Side-chain changes in a nanobody designed against Mesorhabditis belari glutathione transferase

The target was this glutathione transferase sequence, possibly one domain of the protein: MPNYKFTYFAVRGKGEFIRQLFALAEVEFEDDRFSLGPSGRASTLDRAKWGELKKTTHFGQLPVLKFDGKQLAQANAIAKFLGAEFGFNGSNAYEAALIDSIGIAYDDLFKACRPFYLSWHGVSEESMDDAYKTSVEPGRDKFFPAISKFLGNSKSGFIVGEKISWIDLLVADHCETFIRYNAHYLDKYPEVKAHMEKVHSIPAIKKWIQTRPDTEI

The starting binder was this nanobody (VHH): QVQLQESGGGLVQPGGSLRLSCAASGGTISFSIMSWVRQAPGEGREWVSSILVLKGETFYADSVKGRFTIARDNVKNTLYLLMDSLKSDDTAVYYCAKLDVIMVDFKTLHWGQGTQVTVSS

The site included a target stretch from Ala42 to Lys54, another from Phe110 to Glu125, and nearby residues such as Phe9, Leu36 and Gln61. It mixed hydrophobic surfaces with charged side chains and exposed loop backbone. Numbering runs sequentially along each chain and follows no antibody scheme. All structures and binding effects described here were computed, not measured.

Trial 1 made p.Val101Ser in CDR3, where the valine lay against target Leu118 and His121. The variant was predicted to be strongly affinity-lowering. It could not be placed reliably on the target, so its contacts were unknown, but a small polar serine was probably a poor substitute for valine's hydrophobic surface.

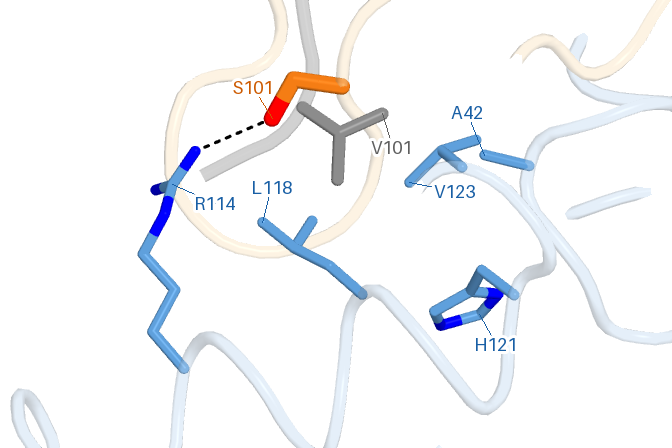
Close-up of p.Val101Ser, with the old side chain gray, the new one orange, and target residues including Leu118, His121 and Val123 blue. These views use one predicted model apiece and draw its polar contacts as dashes; the text counts only contacts that most of the models share.

Trial 2 tested p.Met103Ser in CDR3. The methionine touched target Phe110, Lys111 and Arg114, and its backbone hydrogen-bonded to His121. Following the mutation, predicted binding was severely impaired. No dependable pose emerged. Serine was presumably too short to cover the aromatic ring and the hydrocarbon stems of the lysine and arginine.

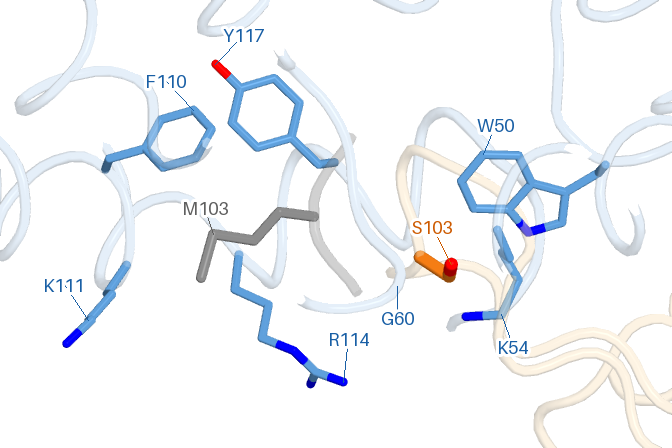
The p.Met103Ser variant laid onto the earlier pose, near target Phe110, Lys111 and Arg114.

Trial 3 introduced p.Asp105Ser at a CDR3 aspartate resting on target Phe9. Judged against the baseline, still the starting design, it diminished predicted binding. The pose was uncertain, and the Phe9 contact alone did not explain the preference for aspartate.

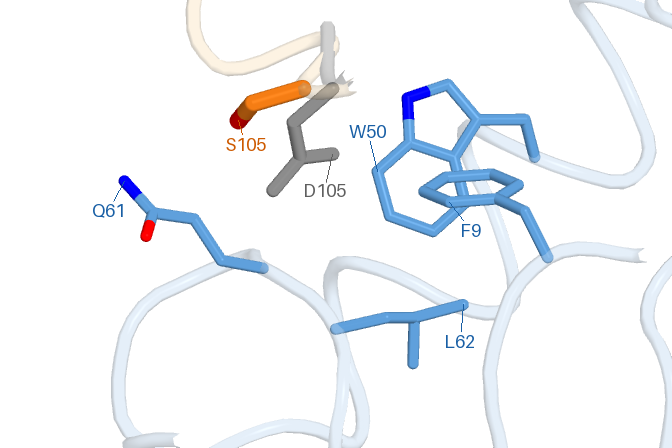
Mutation p.Asp105Ser with target Phe9, Trp50, Gln61 and Leu62.

Trial 4 made p.Met103Tyr, returning to the methionine beside target Phe110, Lys111 and Arg114. The modelled complex seemed about as tightly bound, and the baseline stayed. Tyrosine covered the same residues, though without the backbone hydrogen bond to target His121. Together with the serine result, this suggested that the position needed reach and bulk more than methionine specifically.

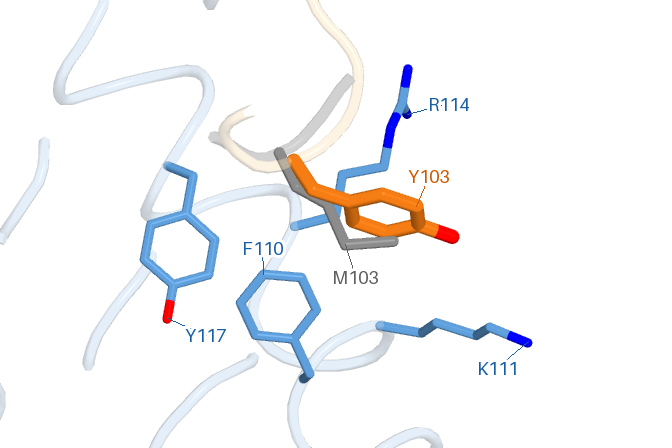
Mutation p.Met103Tyr with target Phe110, Lys111, Arg114 and Tyr117.

Trial 5 tested p.Leu109Asp in CDR3, where the leucine leaned on target Arg47. The variant was predicted to be strongly affinity-enhancing and became the baseline. Asp109 formed a salt bridge with target Lys54, while binder Trp111 lost contact with target Ala48. A carboxylate likely suited this positively charged patch much better than a hydrocarbon did.

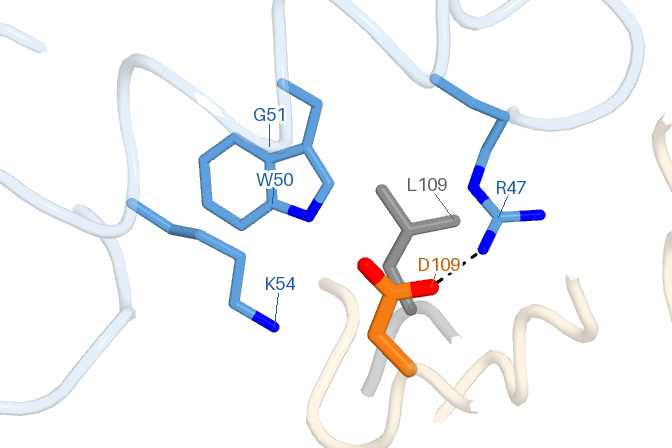
Mutation p.Leu109Asp with target Arg47, Trp50 and Lys54.

Trial 6 introduced p.Phe31His in CDR1, at a ring lying against target Glu125. Predicted binding was essentially unchanged afterward, and the mutation was not kept. Histidine only grazed target Val123, Ser124 and Glu125, and binder Asp105 came away from target Phe9. The phenylalanine contact apparently contributed little that histidine could not match.

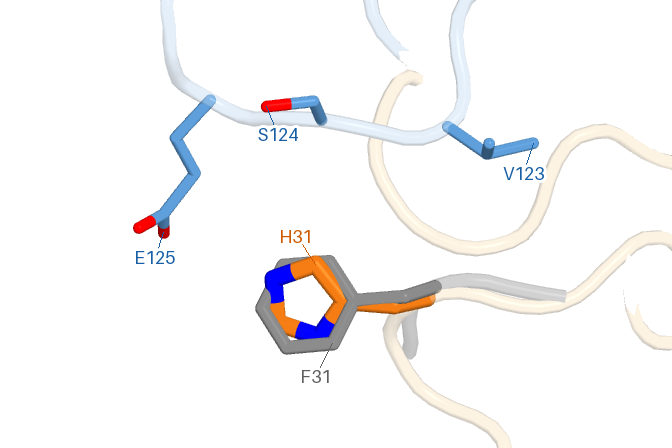
Mutation p.Phe31His with target Val123, Ser124 and Glu125.

Trial 7 made p.Met34Glu at a CDR1 residue with no consistent target contact. Relative to the baseline, it greatly diminished predicted binding. No reliable pose was found, and interface contacts offered no explanation. This position usually points into a nanobody's core, so a buried charge may have disturbed the fold beneath the loops.

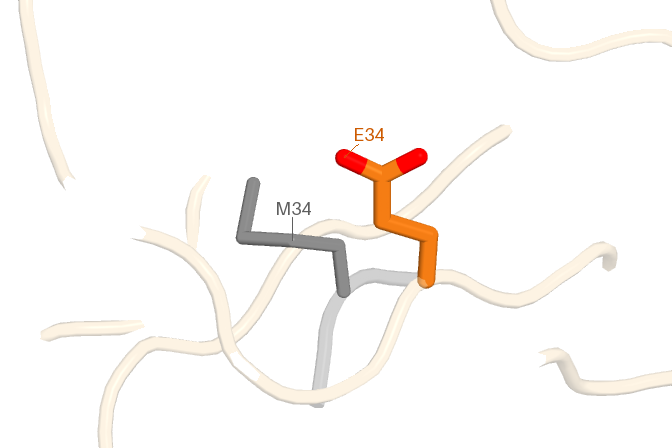
Mutation p.Met34Glu, with no target residue close enough to draw.

Trial 8 tested p.Leu54Phe in CDR2, where the leucine sat against target Ser124 and Glu125. With phenylalanine, the modelled complex seemed more loosely bound. The ring touched the same residues, so the contacts did not account for the loss. A larger, stiffer side chain may have fitted this polar loop less comfortably.

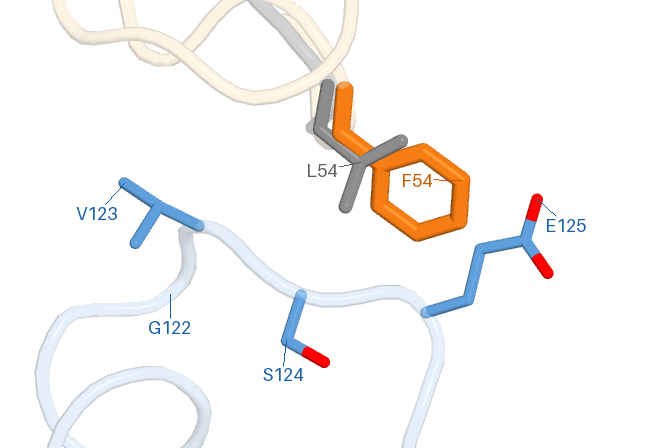
Mutation p.Leu54Phe with target Gly122, Val123, Ser124 and Glu125.

Trial 9 introduced p.Val101Thr at the CDR3 valine, which in this baseline touched target Leu118, His121 and Val123. The computed effect was a large drop in affinity. Threonine merely brushed target Arg114, Leu118 and Val123. Binder Met103 also lost its packing on target Phe110 and its backbone bond to His121, and binder Asp105 left target Phe9. Since threonine is nearly valine's shape, this and the serine result pointed to a hydroxyl being unwelcome in a hydrophobic spot.

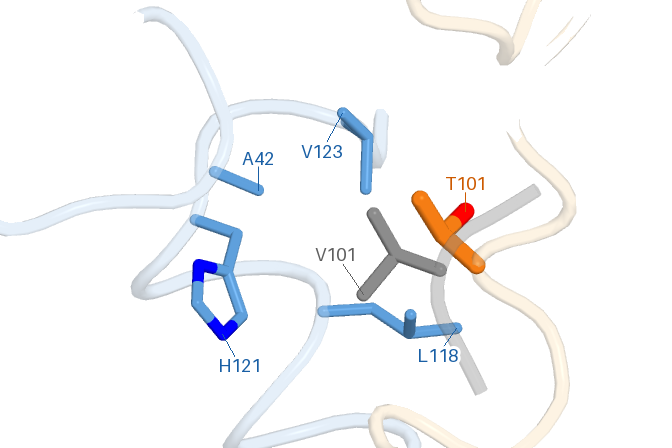
Mutation p.Val101Thr with target Ala42, Leu118, His121 and Val123.

Trial 10 made p.Ile33Thr in CDR1, where the isoleucine contacted target Ala42, Ser43 and Val123. Following the change, the complex showed much poorer predicted binding, with no trustworthy pose. Isoleucine had spanned both main stretches of the site, which the shorter, more polar threonine probably could not do.

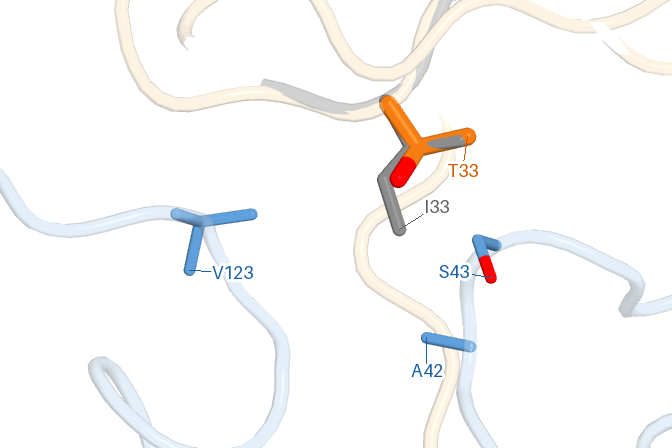
The p.Ile33Thr variant laid onto the earlier pose, near target Ala42, Ser43 and Val123.

Trial 11 tested p.Leu52Asn in CDR2, where the leucine made glancing contact with target His121, Gly122 and Val123. Compared with the baseline, it improved predicted binding and was carried forward alongside Asp109. Asn52 hydrogen-bonded to the backbone of target His121 and Gly122, likely satisfying polar groups that leucine could not.

Other contacts shifted too. Binder Leu54 gained target Val123, binder Val101 gained target Ala42, and binder Asp105 traded target Phe9 for a hydrogen bond to Gln61. Binder Ile102 lost a backbone bond to target Arg114, and binder Val104 left target Tyr117.

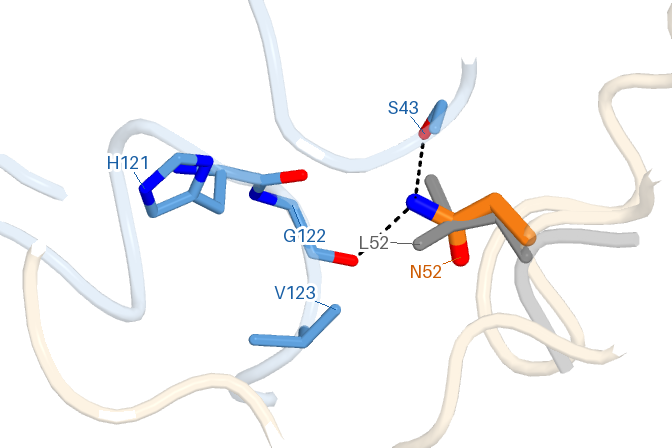
Mutation p.Leu52Asn with target Ser43, His121, Gly122 and Val123.

Trial 12 introduced p.Phe106Ser in CDR3. The ring sat in a pocket formed by target Phe9, Leu36, Ala42, Leu45, Trp50 and His121, and the residue's backbone hydrogen-bonded to Trp50. The modelled complex seemed far more loosely bound, and its arrangement was uncertain. Serine presumably left this largely hydrophobic pocket unfilled.

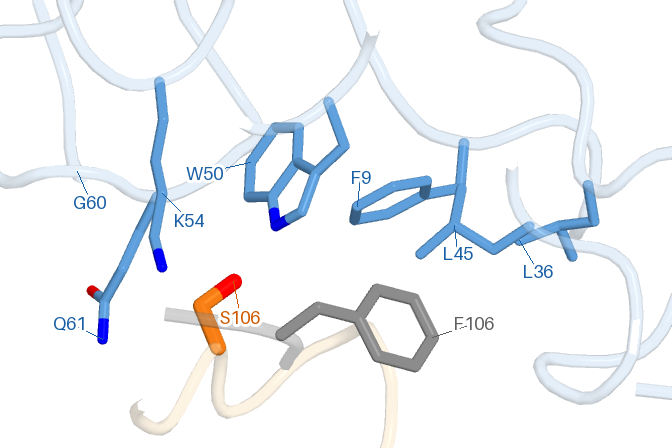
Mutation p.Phe106Ser with target Phe9, Leu36, Leu45 and Trp50.

Trial 13 made p.Leu99Trp at the base of CDR3, where the leucine met target Leu45 and Arg47. The variant was predicted to lower affinity sharply. There was no reliable pose to inspect, but the indole may have been too large for the space available.

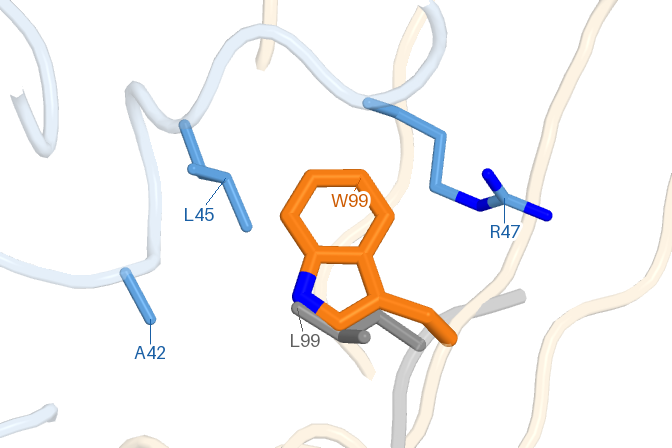
Mutation p.Leu99Trp with target Ala42, Leu45 and Arg47.

Trial 14 tested p.Glu57Met at a CDR2 glutamate that only skimmed target Ser43. Afterward, the complex showed about the same predicted binding, and glutamate was retained. Methionine found no lasting partner on the target, suggesting that neither side chain did much at this edge of the interface.

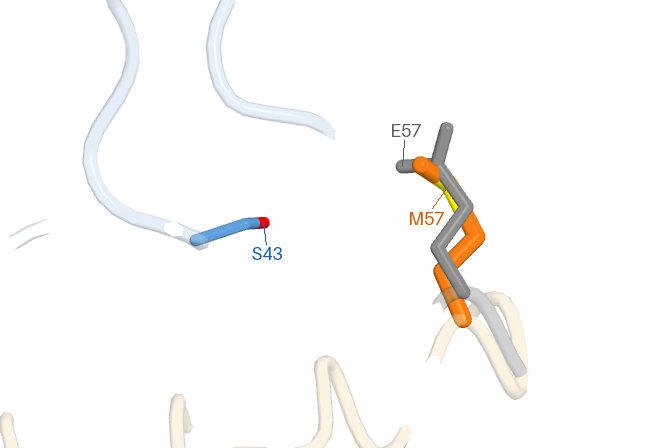
Mutation p.Glu57Met with target Ser43.

Trial 15 introduced p.Met34Gln at the CDR1 methionine, which still had no regular contact with the target. Against the baseline, it diminished predicted binding. Glutamine made only marginal contact with target Arg47. The penalty was milder than glutamate's had been, consistent with an inward-facing position that disliked polarity and tolerated charge even less.

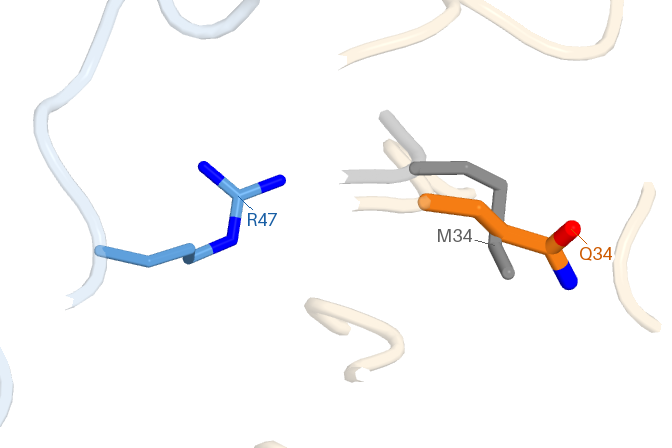
Mutation p.Met34Gln with target Arg47.

Trial 16 made p.Lys107Phe in CDR3. The lysine lay against target Gln61, with its backbone hydrogen-bonded to target Lys54. With this mutation, the modelled complex seemed far more tightly bound, and the variant became the baseline. Phe107 contacted target Phe9, Leu36, Ala42, Leu45 and His121, taking over the pocket from binder Phe106, which moved out beside target Gln61.

Along the loop, binder Ile102 regained its backbone bond to target Arg114, and binder Val104 picked up target Phe110 and Tyr117. In exchange, binder Val101 left target Ala42, and binder Met103 and Asp105 lost their respective hydrogen bonds to target His121 and Gln61. Because the pocket already held a phenylalanine, the gain plausibly came from a better-seated loop, perhaps helped by removing a positive charge near target Lys54.

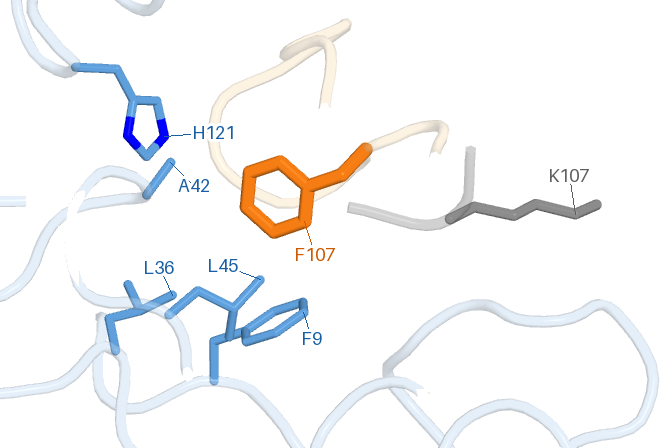
Mutation p.Lys107Phe, with the old binder laid onto the new pose, near target Phe9, Leu36, Ala42, Leu45 and His121.

Trial 17 tested p.Phe106His, with the old ring now resting on target Gln61. The variant was predicted to be roughly affinity-preserving and was not adopted. Histidine kept that contact and added a hydrogen bond to the same glutamine. The bond may have gained little because it competed with water.

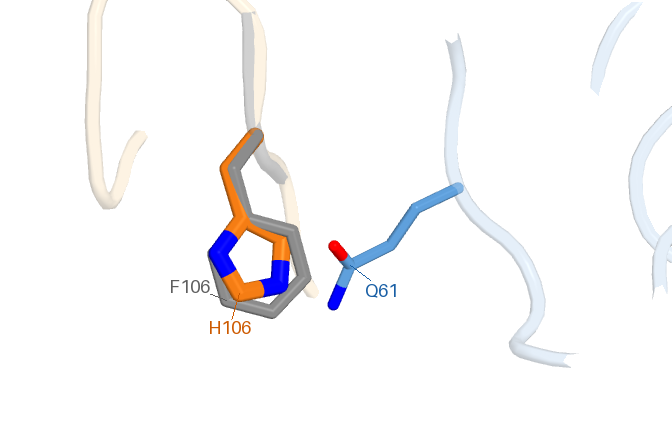
Mutation p.Phe106His with target Gln61.

Trial 18 introduced p.Phe106Leu at the same ring beside target Gln61. Following it, predicted binding was about unchanged, and the baseline stood. Leucine also lay against the glutamine. The contrast with the earlier serine variant probably reflected this position's changed role once binder Phe107 filled the pocket, although serine was not retried in that setting.

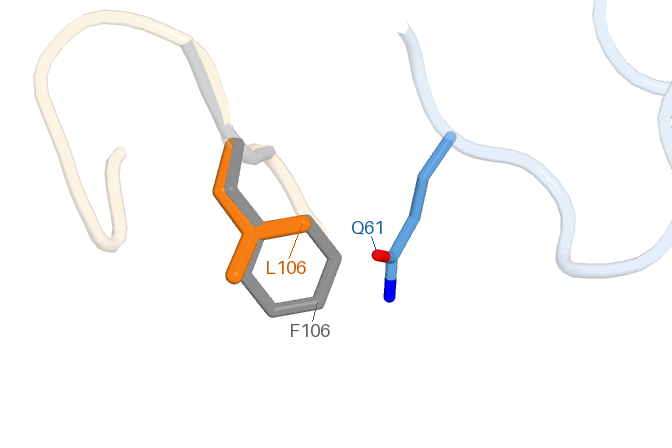
Mutation p.Phe106Leu with target Gln61.

The best design overall carried p.Leu52Asn, p.Lys107Phe and p.Leu109Asp. Its interface was modelled with confidence, and it was predicted to bind far better than the start.

Its sequence was: QVQLQESGGGLVQPGGSLRLSCAASGGTISFSIMSWVRQAPGEGREWVSSINVLKGETFYADSVKGRFTIARDNVKNTLYLLMDSLKSDDTAVYYCAKLDVIMVDFFTDHWGQGTQVTVSS

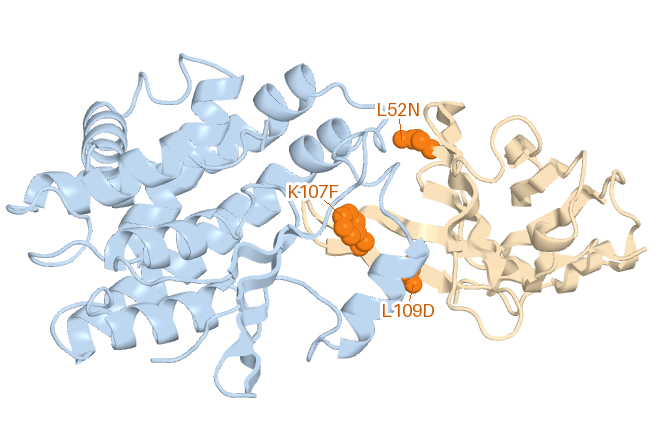
The whole final complex, with the target pale blue, the binder pale orange, and side chains that differ from the start as orange spheres.

For a binder to this site, the predictions favored a phenylalanine in the pocket lined by target Phe9, Leu36, Ala42, Leu45 and His121, best supplied from binder position 107. Around it they favored hydrophobic side chains of the existing size at binder Ile33, Leu99 and Val101, and a large residue such as methionine or tyrosine at 103. Polar residues helped where they had suitable partners: binder Asp109 opposite target Lys54, and binder Asn52, which in the final model hydrogen-bonded to target Ser43 and the backbone of Gly122.

Binder positions 31 and 57 tolerated the substitutions tried, as did 106 once its neighbor held the pocket. The predictions argued against small hydroxyl-bearing residues at binder positions 33, 101, 103 and 105, larger aromatics at 54 and 99, polar replacements for Met34, and removing the ring that filled the target's hydrophobic pocket.